# Designing an antibody against a Deinococcus XRE-family regulator

The target is a Deinococcus transcriptional regulator with an XRE-family helix-turn-helix domain. The sequence used may be just one domain of the protein.

Target sequence: MASDPAQARLEEIGRRVREARIRRGWNQDTFAHNAGIHRAYIGMIENGKKDLRISTVYRLAEALGVPVTALLP

Its site combines a basic helix (Arg18 to Arg24, including nonpolar Ile22), a loop around Trp26, a helix carrying His33 and Asn34, and the stretch from Glu62 to Pro67.

The binder is an antibody Fv, starting from: VH: QVQLVQSGAEVKKPGASVKVSCKGSGYTSTNSPNHWVRQAPGQRLEWIGEIYTPNLDIKYNQKFKGRVTLTVDISASTAYMELSSLRSEDTAVYYCARSANYGINTEIIWGQGTLVTVSS VL: DVVMTQSPLSLPVTPGEPASISCRSSQSLLEGGDDNMLNWYLQKPGQSPQLLIYGASYRASGVPDRFSGSGSGTDFTLKISRVEAEDVGVYYCMQYLQDPSTFGQGTKVEIK

Modelled complex:
Amino acid sequence: MASDPAQARLEEIGRRVREARIRRGWNQDTFAHNAGIHRAYIGMIENGKKDLRISTVYRLAEALGVPVTALLP
Amino acid sequence: QVQLVQSGAEVKKPGASVKVSCKGSGYTSTNSPNHWVRQAPGQRLEWIGEIYTPNLDIKYNQKFKGRVTLTVDISASTAYMELSSLRSEDTAVYYCARSANYGINTEIIWGQGTLVTVSS
Amino acid sequence: DVVMTQSPLSLPVTPGEPASISCRSSQSLLEGGDDNMLNWYLQKPGQSPQLLIYGASYRASGVPDRFSGSGSGTDFTLKISRVEAEDVGVYYCMQYLQDPSTFGQGTKVEIK
Repeated sequence: MASDPAQARLEEIGRRVREARIRRGWNQDTFAHNAGIHRAYIGMIENGKKDLRISTVYRLAEALGVPVTALLP
Repeated sequence: QVQLVQSGAEVKKPGASVKVSCKGSGYTSTNSPNHWVRQAPGQRLEWIGEIYTPNLDIKYNQKFKGRVTLTVDISASTAYMELSSLRSEDTAVYYCARSANYGINTEIIWGQGTLVTVSS
Repeated sequence: DVVMTQSPLSLPVTPGEPASISCRSSQSLLEGGDDNMLNWYLQKPGQSPQLLIYGASYRASGVPDRFSGSGSGTDFTLKISRVEAEDVGVYYCMQYLQDPSTFGQGTKVEIK
């Protein structure tokens, strides 16, 4: 699992989402609320537990106020 | 250069209302929350609330709920905070703050502050 | 509300010397066992606050590396490895784990 390239990419995306959120001064509840995404889904995304549609990555980027390239490895 | 420029100082009587504006420039995104914070003389900073522009979602410090109204004029890049039923204890410098984006970088910036004085 | 307590409230320093500011919260700021929802701000004389540290330990963009944050849970520290004259002002910690976000009392750093 740790050596799986696809899983490693999801984990890096999750780390970048989490860092962007923390940099904005948001806890997970605030992020979920403002992004219109379920709180549990935010937790799974940030921990790399969710395979993401590209449309979801764009929604996350928009909510975080960053370009999508900031979130993609 | 991202800037937040606030409206000028105000003197109000108890029971009146005040509306402070916060005009942003130097950024193209409206998808950042606008925060409002105040500092009364000799007191710590106090968070008033925020408005998140994309969905117009608002969070208030319960201390101010019922007296504070946060709005935004997206076309003018201007956020507003209105505080009603003013009391002398509302005398403070009021700040707006928001995230500013420069490509992949994010910074938190603050306006210069607006002194609101409430006196009889 | 989460109560934030700073110490000391006044910190006279000699330029070139280290400085350390403590911030304690009335409850843990650790979210999900991983991240601490705590920022540090500096308000220089006559200026609005500026972000120094976010997430307890990450330096904001443009902040010199002489500033560092540490701690977890309820106890946090801001350190300045070598104080410069431009570092004078009031330092605040702020929690953002629970609404409302709350600030410490401030620590006034000044040259002695």

Numbering is sequential along each chain. All structures and binding effects are predicted from modelled interfaces, not measured.

## Variant 1

Are heavy-chain p.Gly103Leu and p.Ile108Pro likely to make the binder stickier?

Result: Yes, it is predicted to be stickier than the start and becomes the current lead.

Gly103 only grazes target Pro67, as Ile108 does target Arg23 and Arg24, and neither replacement makes steady contact. Elsewhere, heavy-chain Tyr102 settles against target Val66 and Pro67, and hydrogen bonds rearrange. Both changes restrict the backbone, so they may help by shaping CDR-H3.

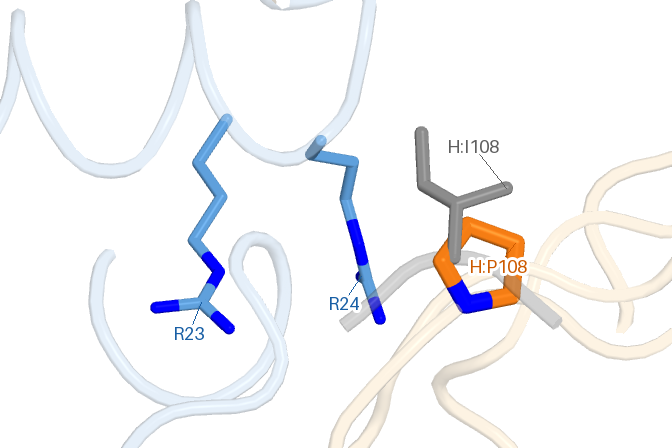
Heavy-chain p.Ile108Pro (old side chain gray, new orange) is shown with target Arg23 and Arg24 (blue). Dashes in these pictures mark polar contacts in a single prediction; the description keeps to bonds found in a majority of the models.

## Variant 2

Do heavy-chain p.Pro33Tyr and p.Ser99Gly, with light-chain p.Glu31Asp and p.Met37Tyr, favour binding or disfavour it?

Result: They are predicted to disfavour it strongly, so the lead stands.

In the lead, the heavy-chain pair touches target Arg24, Glu31 forms a salt bridge with target Arg21, and Met37 lies against target Ile22 and Asn27. The tyrosines may crowd the interface, but there is no reliable pose to check.

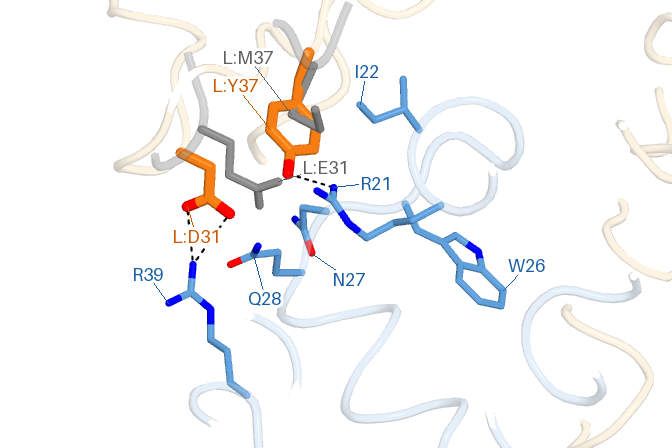
Light-chain p.Glu31Asp and p.Met37Tyr appear with target Arg21, Ile22 and Asn27.

## Variant 3

Is heavy-chain p.Asn101Ala plus p.Thr106Gly a downgrade from the current lead?

Result: Yes, a predicted downgrade, and it is dropped.

Heavy-chain position 101 hardly touches the target either way. Thr106 hydrogen-bonds through its backbone to target Arg23, and glycine loses that bond, perhaps by loosening the loop.

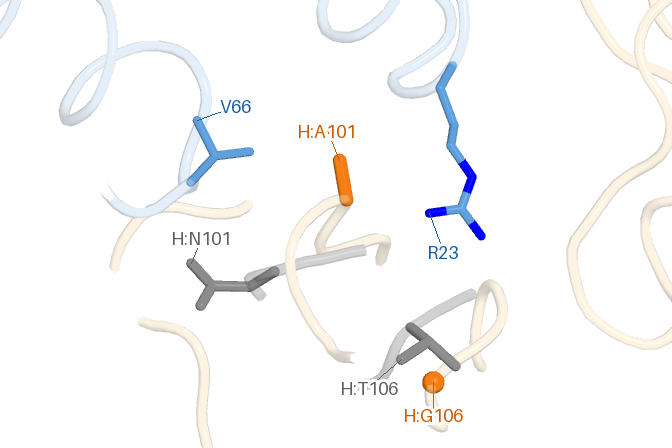
Heavy-chain p.Asn101Ala and p.Thr106Gly appear with target Arg23 and Val66, the old binder overlaid on the new pose.

## Variant 4

Do heavy-chain p.Tyr52Gly, p.Asp57Tyr and p.Asn101Asp, with light-chain p.Gln98Tyr, leave binding unchanged?

Result: No, predicted binding goes down, and none is kept.

Gly52 lacks the ring that rests on target Trp26 and Asn34. Tyr57 extends the aspartate's contact with target His33 to Thr30 and Asn34, apparently without compensating. The other changed positions make little contact.

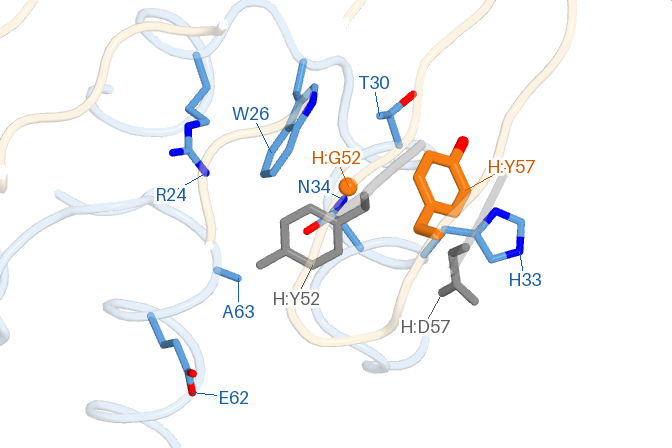
Heavy-chain p.Tyr52Gly and p.Asp57Tyr appear with target Trp26, His33 and Asn34.

## Variant 5

How would you characterise the outcome of heavy-chain p.Asp57Asn with light-chain p.Ser101Arg?

Result: Improved predicted binding, making this the current lead.

Asn57 still lies against target His33, but its amide, which unlike a carboxylate can donate hydrogen bonds, also bonds to the His33 backbone and to Asn34. Arg101 reaches the backbone of target Gly25, where serine makes no steady contact. Either gain could offset the lost bond between heavy-chain Glu50 and target Asn34.

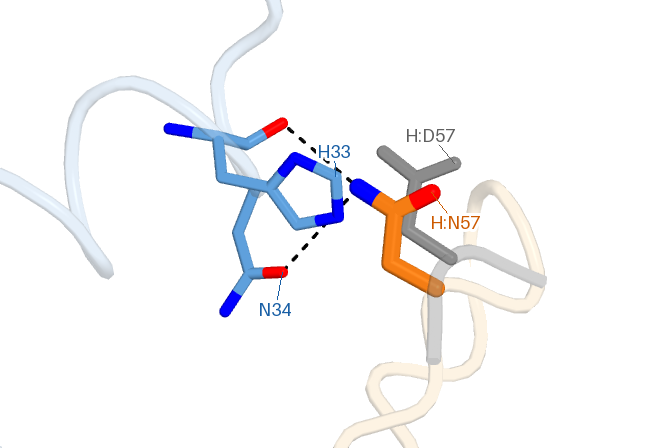
Heavy-chain p.Asp57Asn appears with target His33 and Asn34.

## Variant 6

Are heavy-chain p.Tyr52Asp and p.Tyr102Gly likely to make the binder stickier?

Result: No, it is expected to be far less sticky. The lead stays.

Asp52 gains a salt bridge to target Arg24 but leaves target Asn34. Gly102 trades the tyrosine's hold on target Gly65, Val66 and Pro67 for a backbone bond to target Arg23. These polar links seem poor substitutes for aromatic packing.

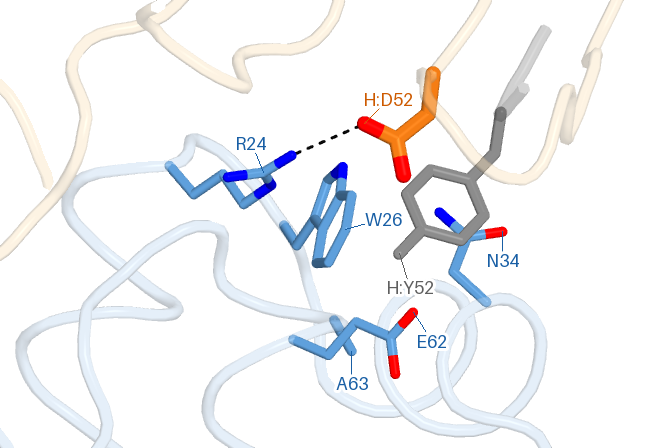
Heavy-chain p.Tyr52Asp appears with target Arg24, Trp26 and Asn34.

## Variant 7

Do light-chain p.Asp35Gly and p.Met37Phe favour binding or disfavour it?

Result: They are predicted to disfavour it and are set aside.

Gly35 gives up packing with target Ile22 and a salt bridge to target Arg18, although light-chain Asp34 takes over the bridge. Phe37 keeps methionine's partners, target Ile22 and Asn27, but light-chain Tyr96 loses contacts with target Trp26 and Asn27, possibly displaced by the rigid ring.

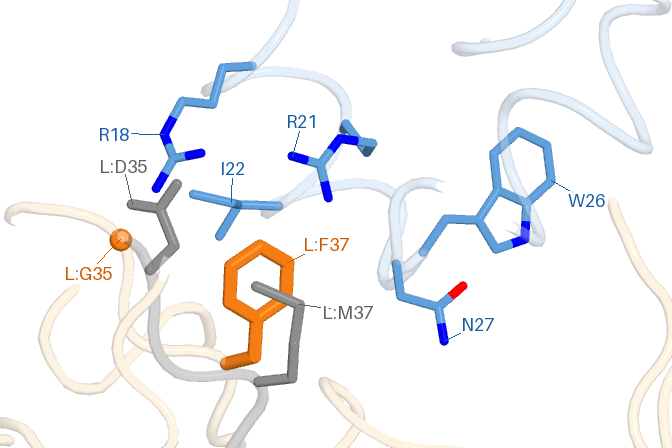
Light-chain p.Met37Phe and p.Asp35Gly appear with target Arg18, Ile22 and Asn27.

## Variant 8

Should heavy-chain p.Tyr52Ile plus p.Tyr102Ile be considered a downgrade?

Result: Yes, a large predicted downgrade, so the lead remains.

Ile52 touches target Trp26 but no longer Asn34. Ile102 keeps target Val66 but shifts toward Ala20, Arg23 and Arg24, abandoning Gly65 and Pro67. Hydrophobicity alone apparently cannot replace the flat rings.

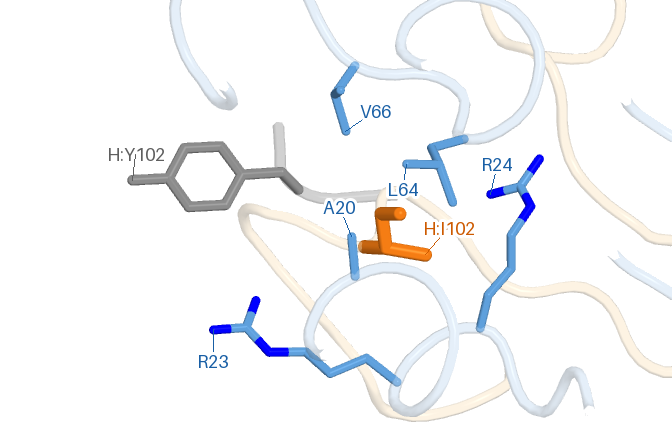
Heavy-chain p.Tyr102Ile appears with target Ala20, Arg23, Arg24 and Val66, the old binder overlaid on the new pose.

## Variant 9

Does heavy-chain p.Thr106Glu, with light-chain p.Glu31Gln, p.Gly55Leu and p.Tyr96Thr, leave binding unchanged?

Result: No, computed binding falls sharply, and all are discarded.

Gln31 lacks the charge that pairs with target Arg21, and Thr96 lacks the ring covering target Gly25 and Trp26. The other changes add bulk near target Ile22 and Arg23. No trustworthy pose emerges, so the cause is uncertain.

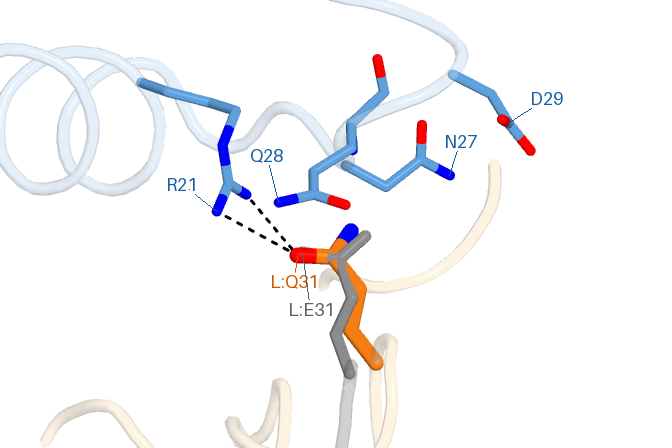
Light-chain p.Glu31Gln appears with target Arg21, Asn27 and Gln28.

## Variant 10

How would you characterise heavy-chain p.Pro33Ala and p.Ile58His with light-chain p.Asp35Ser and p.Tyr54Pro?

Result: Improved modelled binding. This becomes the current lead.

Ala33 keeps target Trp26 but leaves Arg24, and Pro54 keeps target Arg23 but leaves Ile22. Ser35 loses the salt bridge to target Arg18, while His58 merely brushes target His33. These contacts do not explain the gain. It may be indirect, since heavy-chain Glu50 now hydrogen-bonds to target Asn34, and heavy-chain Ser99 to target Arg24.

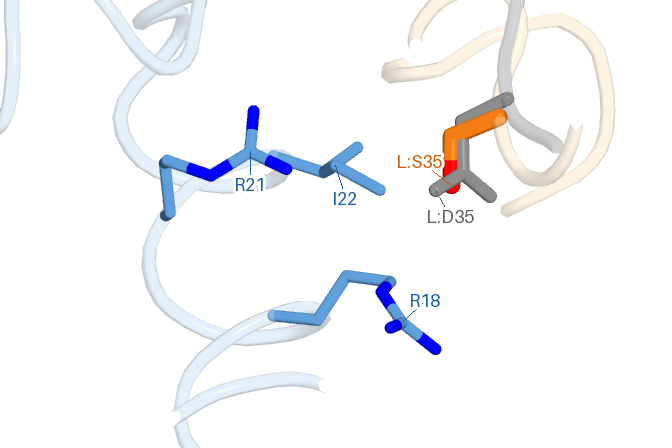
Light-chain p.Asp35Ser appears with target Arg18, Arg21 and Ile22.

## Variant 11

Are heavy-chain p.Ala100Tyr and light-chain p.Met37Glu likely to make the binder stickier?

Result: No, it is predicted to be less sticky. Neither is kept.

Tyr100 simply preserves alanine's backbone bond to target Arg24. Glu37 swaps packing against target Ile22 and Asn27 for a salt bridge to target Arg21, which may not repay the cost of burying a charge. Heavy-chain Glu50 also loses its bonds to target Trp26 and Asn34.

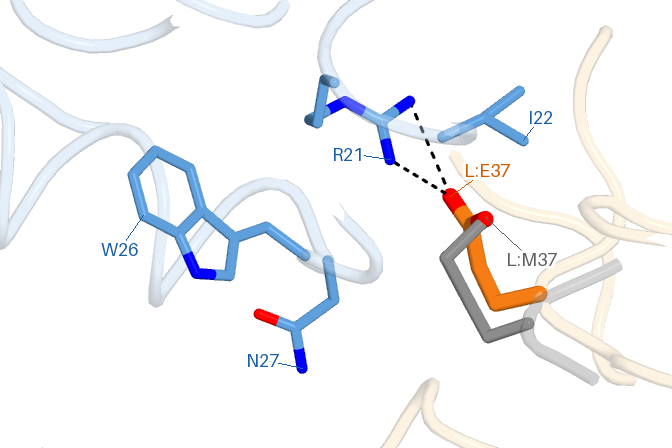
Light-chain p.Met37Glu appears with target Arg21, Ile22 and Asn27.

## Variant 12

Do heavy-chain p.Tyr52Arg and p.Tyr102Arg favour binding or disfavour it?

Result: They strongly disfavour modelled binding, and the lead holds.

Arg52 hydrogen-bonds to target Asn34 but no longer covers Trp26. Arg102 only skims target Gly65 and Val66, where tyrosine sits closely. Added positive charge probably also suits this arginine-rich site poorly.

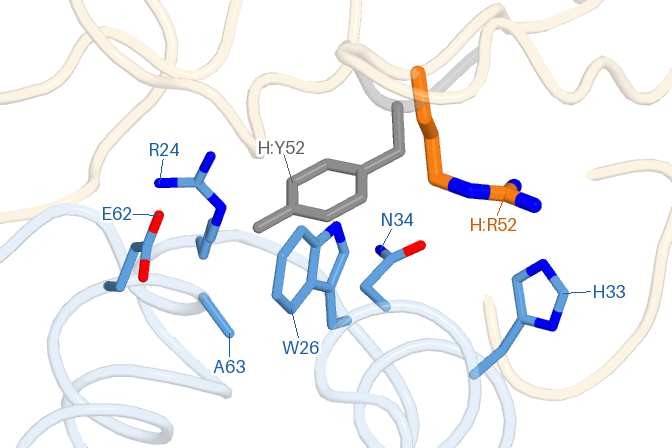
Heavy-chain p.Tyr52Arg appears with target Arg24, Trp26 and Asn34.

## Variant 13

Is heavy-chain p.Glu50His with light-chain p.Tyr96Val a downgrade from the current lead?

Result: Yes, a large predicted downgrade, and it is dropped.

His50 loses glutamate's hydrogen bonds to target Trp26 and Asn34. Val96 seems too short to span target Gly25 to Asn27 as tyrosine does. Both changes strip contacts from the same loop, so their shares cannot be separated.

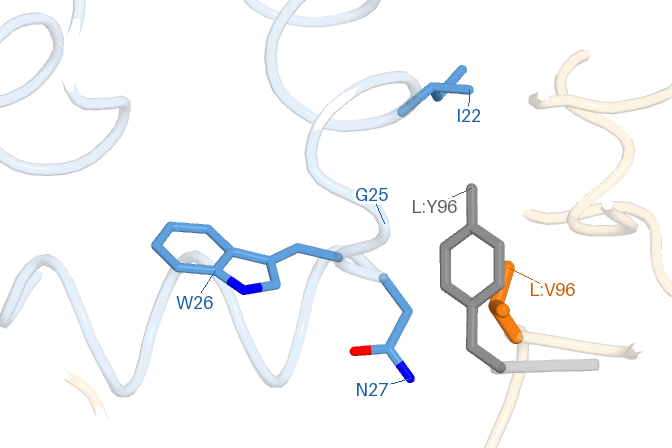
Light-chain p.Tyr96Val appears with target Gly25, Trp26 and Asn27.

## Variant 14

Do heavy-chain p.Tyr102Phe and light-chain p.Tyr58Phe leave binding unchanged?

Result: Yes, predicted binding is about the same, and the lead is retained.

Phe102 keeps the backbone bond to target Gly65 and still rests on Val66 and Pro67. Phe58 still covers target Glu19, Ile22 and Arg23. Both hydroxyls appear dispensable.

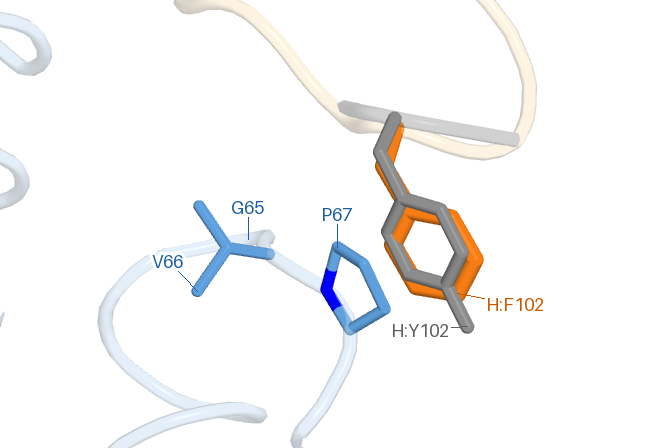
Heavy-chain p.Tyr102Phe appears with target Gly65, Val66 and Pro67.

## Variant 15

How would you characterise light-chain p.Met37Phe with p.Tyr58Phe?

Result: Greatly impaired predicted binding, so the lead stays.

Phe58 again keeps its contacts. Phe37 shifts from target Ile22 to Arg21, while light-chain Glu31 loses its hold on target Asn27 and Gln28. Together with variants 7 and 14, this suggests a ring fits light-chain position 37 badly, although that change is not tested alone.

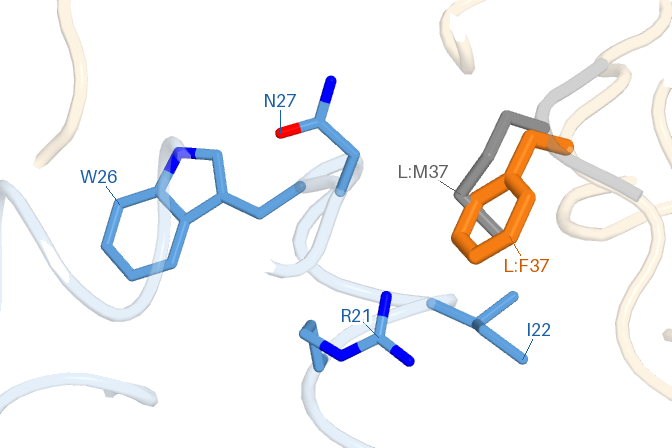
Light-chain p.Met37Phe appears with target Arg21, Ile22 and Asn27.

## Variant 16

Are heavy-chain p.Ala100Pro and light-chain p.Glu31Asp likely to make the binder stickier?

Result: No, it is expected to be less sticky. Both are discarded.

Pro100 loses alanine's backbone bond to target Arg24. The shorter Asp31 still pairs with target Arg21, but leaves Asn27 and Gln28 and sits near target Glu46, which may repel it.

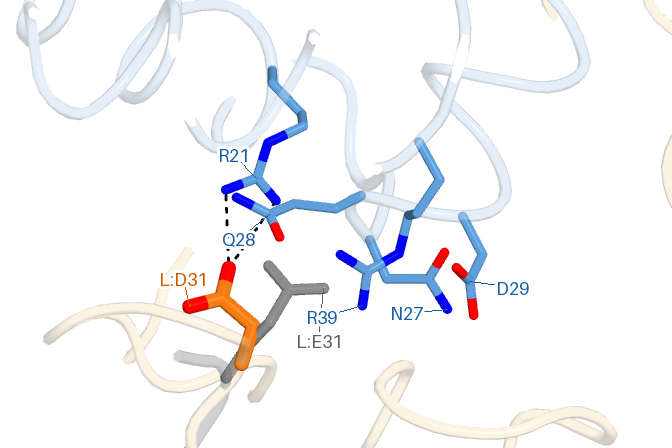
Light-chain p.Glu31Asp appears with target Arg21, Asn27 and Gln28.

## Variant 17

Do heavy-chain p.Tyr52Asp and light-chain p.Pro54Tyr favour binding or disfavour it?

Result: They are predicted to disfavour it strongly and are not kept.

Asp52 adds a salt bridge to target Arg24 and Tyr54 regains target Ile22, so their own contacts do not explain the drop. However, heavy-chain Asn55 and Asn57 lose their respective bonds to the backbones of target Asn34 and His33, as in variant 6. Heavy-chain Tyr52 may help position CDR-H2.

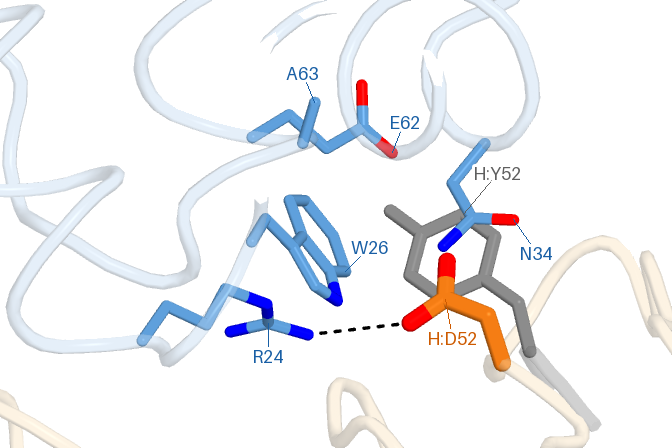
Heavy-chain p.Tyr52Asp appears with target Arg24, Trp26 and Asn34.

## The overall best design

Variant 10, which also carries the changes from variants 1 and 5, is predicted to bind far better than the start, with a confidently modelled interface.

Final sequence: VH: QVQLVQSGAEVKKPGASVKVSCKGSGYTSTNSANHWVRQAPGQRLEWIGEIYTPNLNHKYNQKFKGRVTLTVDISASTAYMELSSLRSEDTAVYYCARSANYLINTEPIWGQGTLVTVSS VL: DVVMTQSPLSLPVTPGEPASISCRSSQSLLEGGDSNMLNWYLQKPGQSPQLLIPGASYRASGVPDRFSGSGSGTDFTLKISRVEAEDVGVYYCMQYLQDPRTFGQGTKVEIK

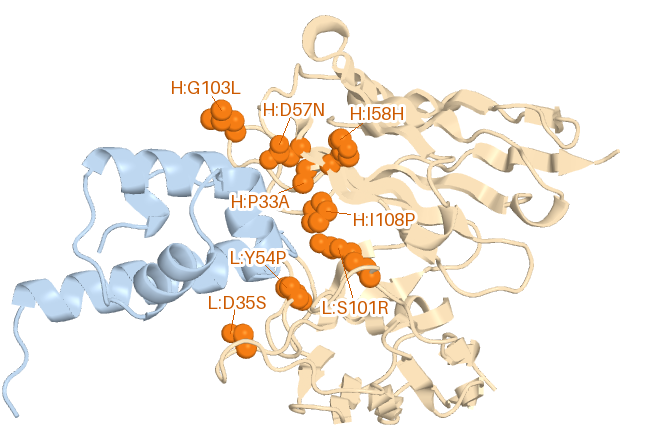
The final complex shows the target in pale blue, the binder in pale orange and side chains that differ from the start as orange spheres.

## What this target wants

Because the changes come in groups, preferences at single positions are inferences. The predictions favour aromatic rings at heavy-chain 52 and light-chain 96, around target Trp26, and at heavy-chain 102, where tyrosine or phenylalanine covers target Val66 and Pro67.

In the light chain, they favour flexible Met37 against target Ile22, the reach and charge of Glu31 at target Arg21, and a long donor, Arg101, for target Gly25. In the heavy chain, they favour hydrogen bonds from Glu50 to target Trp26 and Asn34, from Asn57 to target His33, and from Ser99 and the Ala100 backbone to target Arg24.

They disfavour small, branched or charged replacements for the central rings, a ring or an acid at light-chain 37, and trading close packing for a new salt bridge, however inviting the target's arginines look.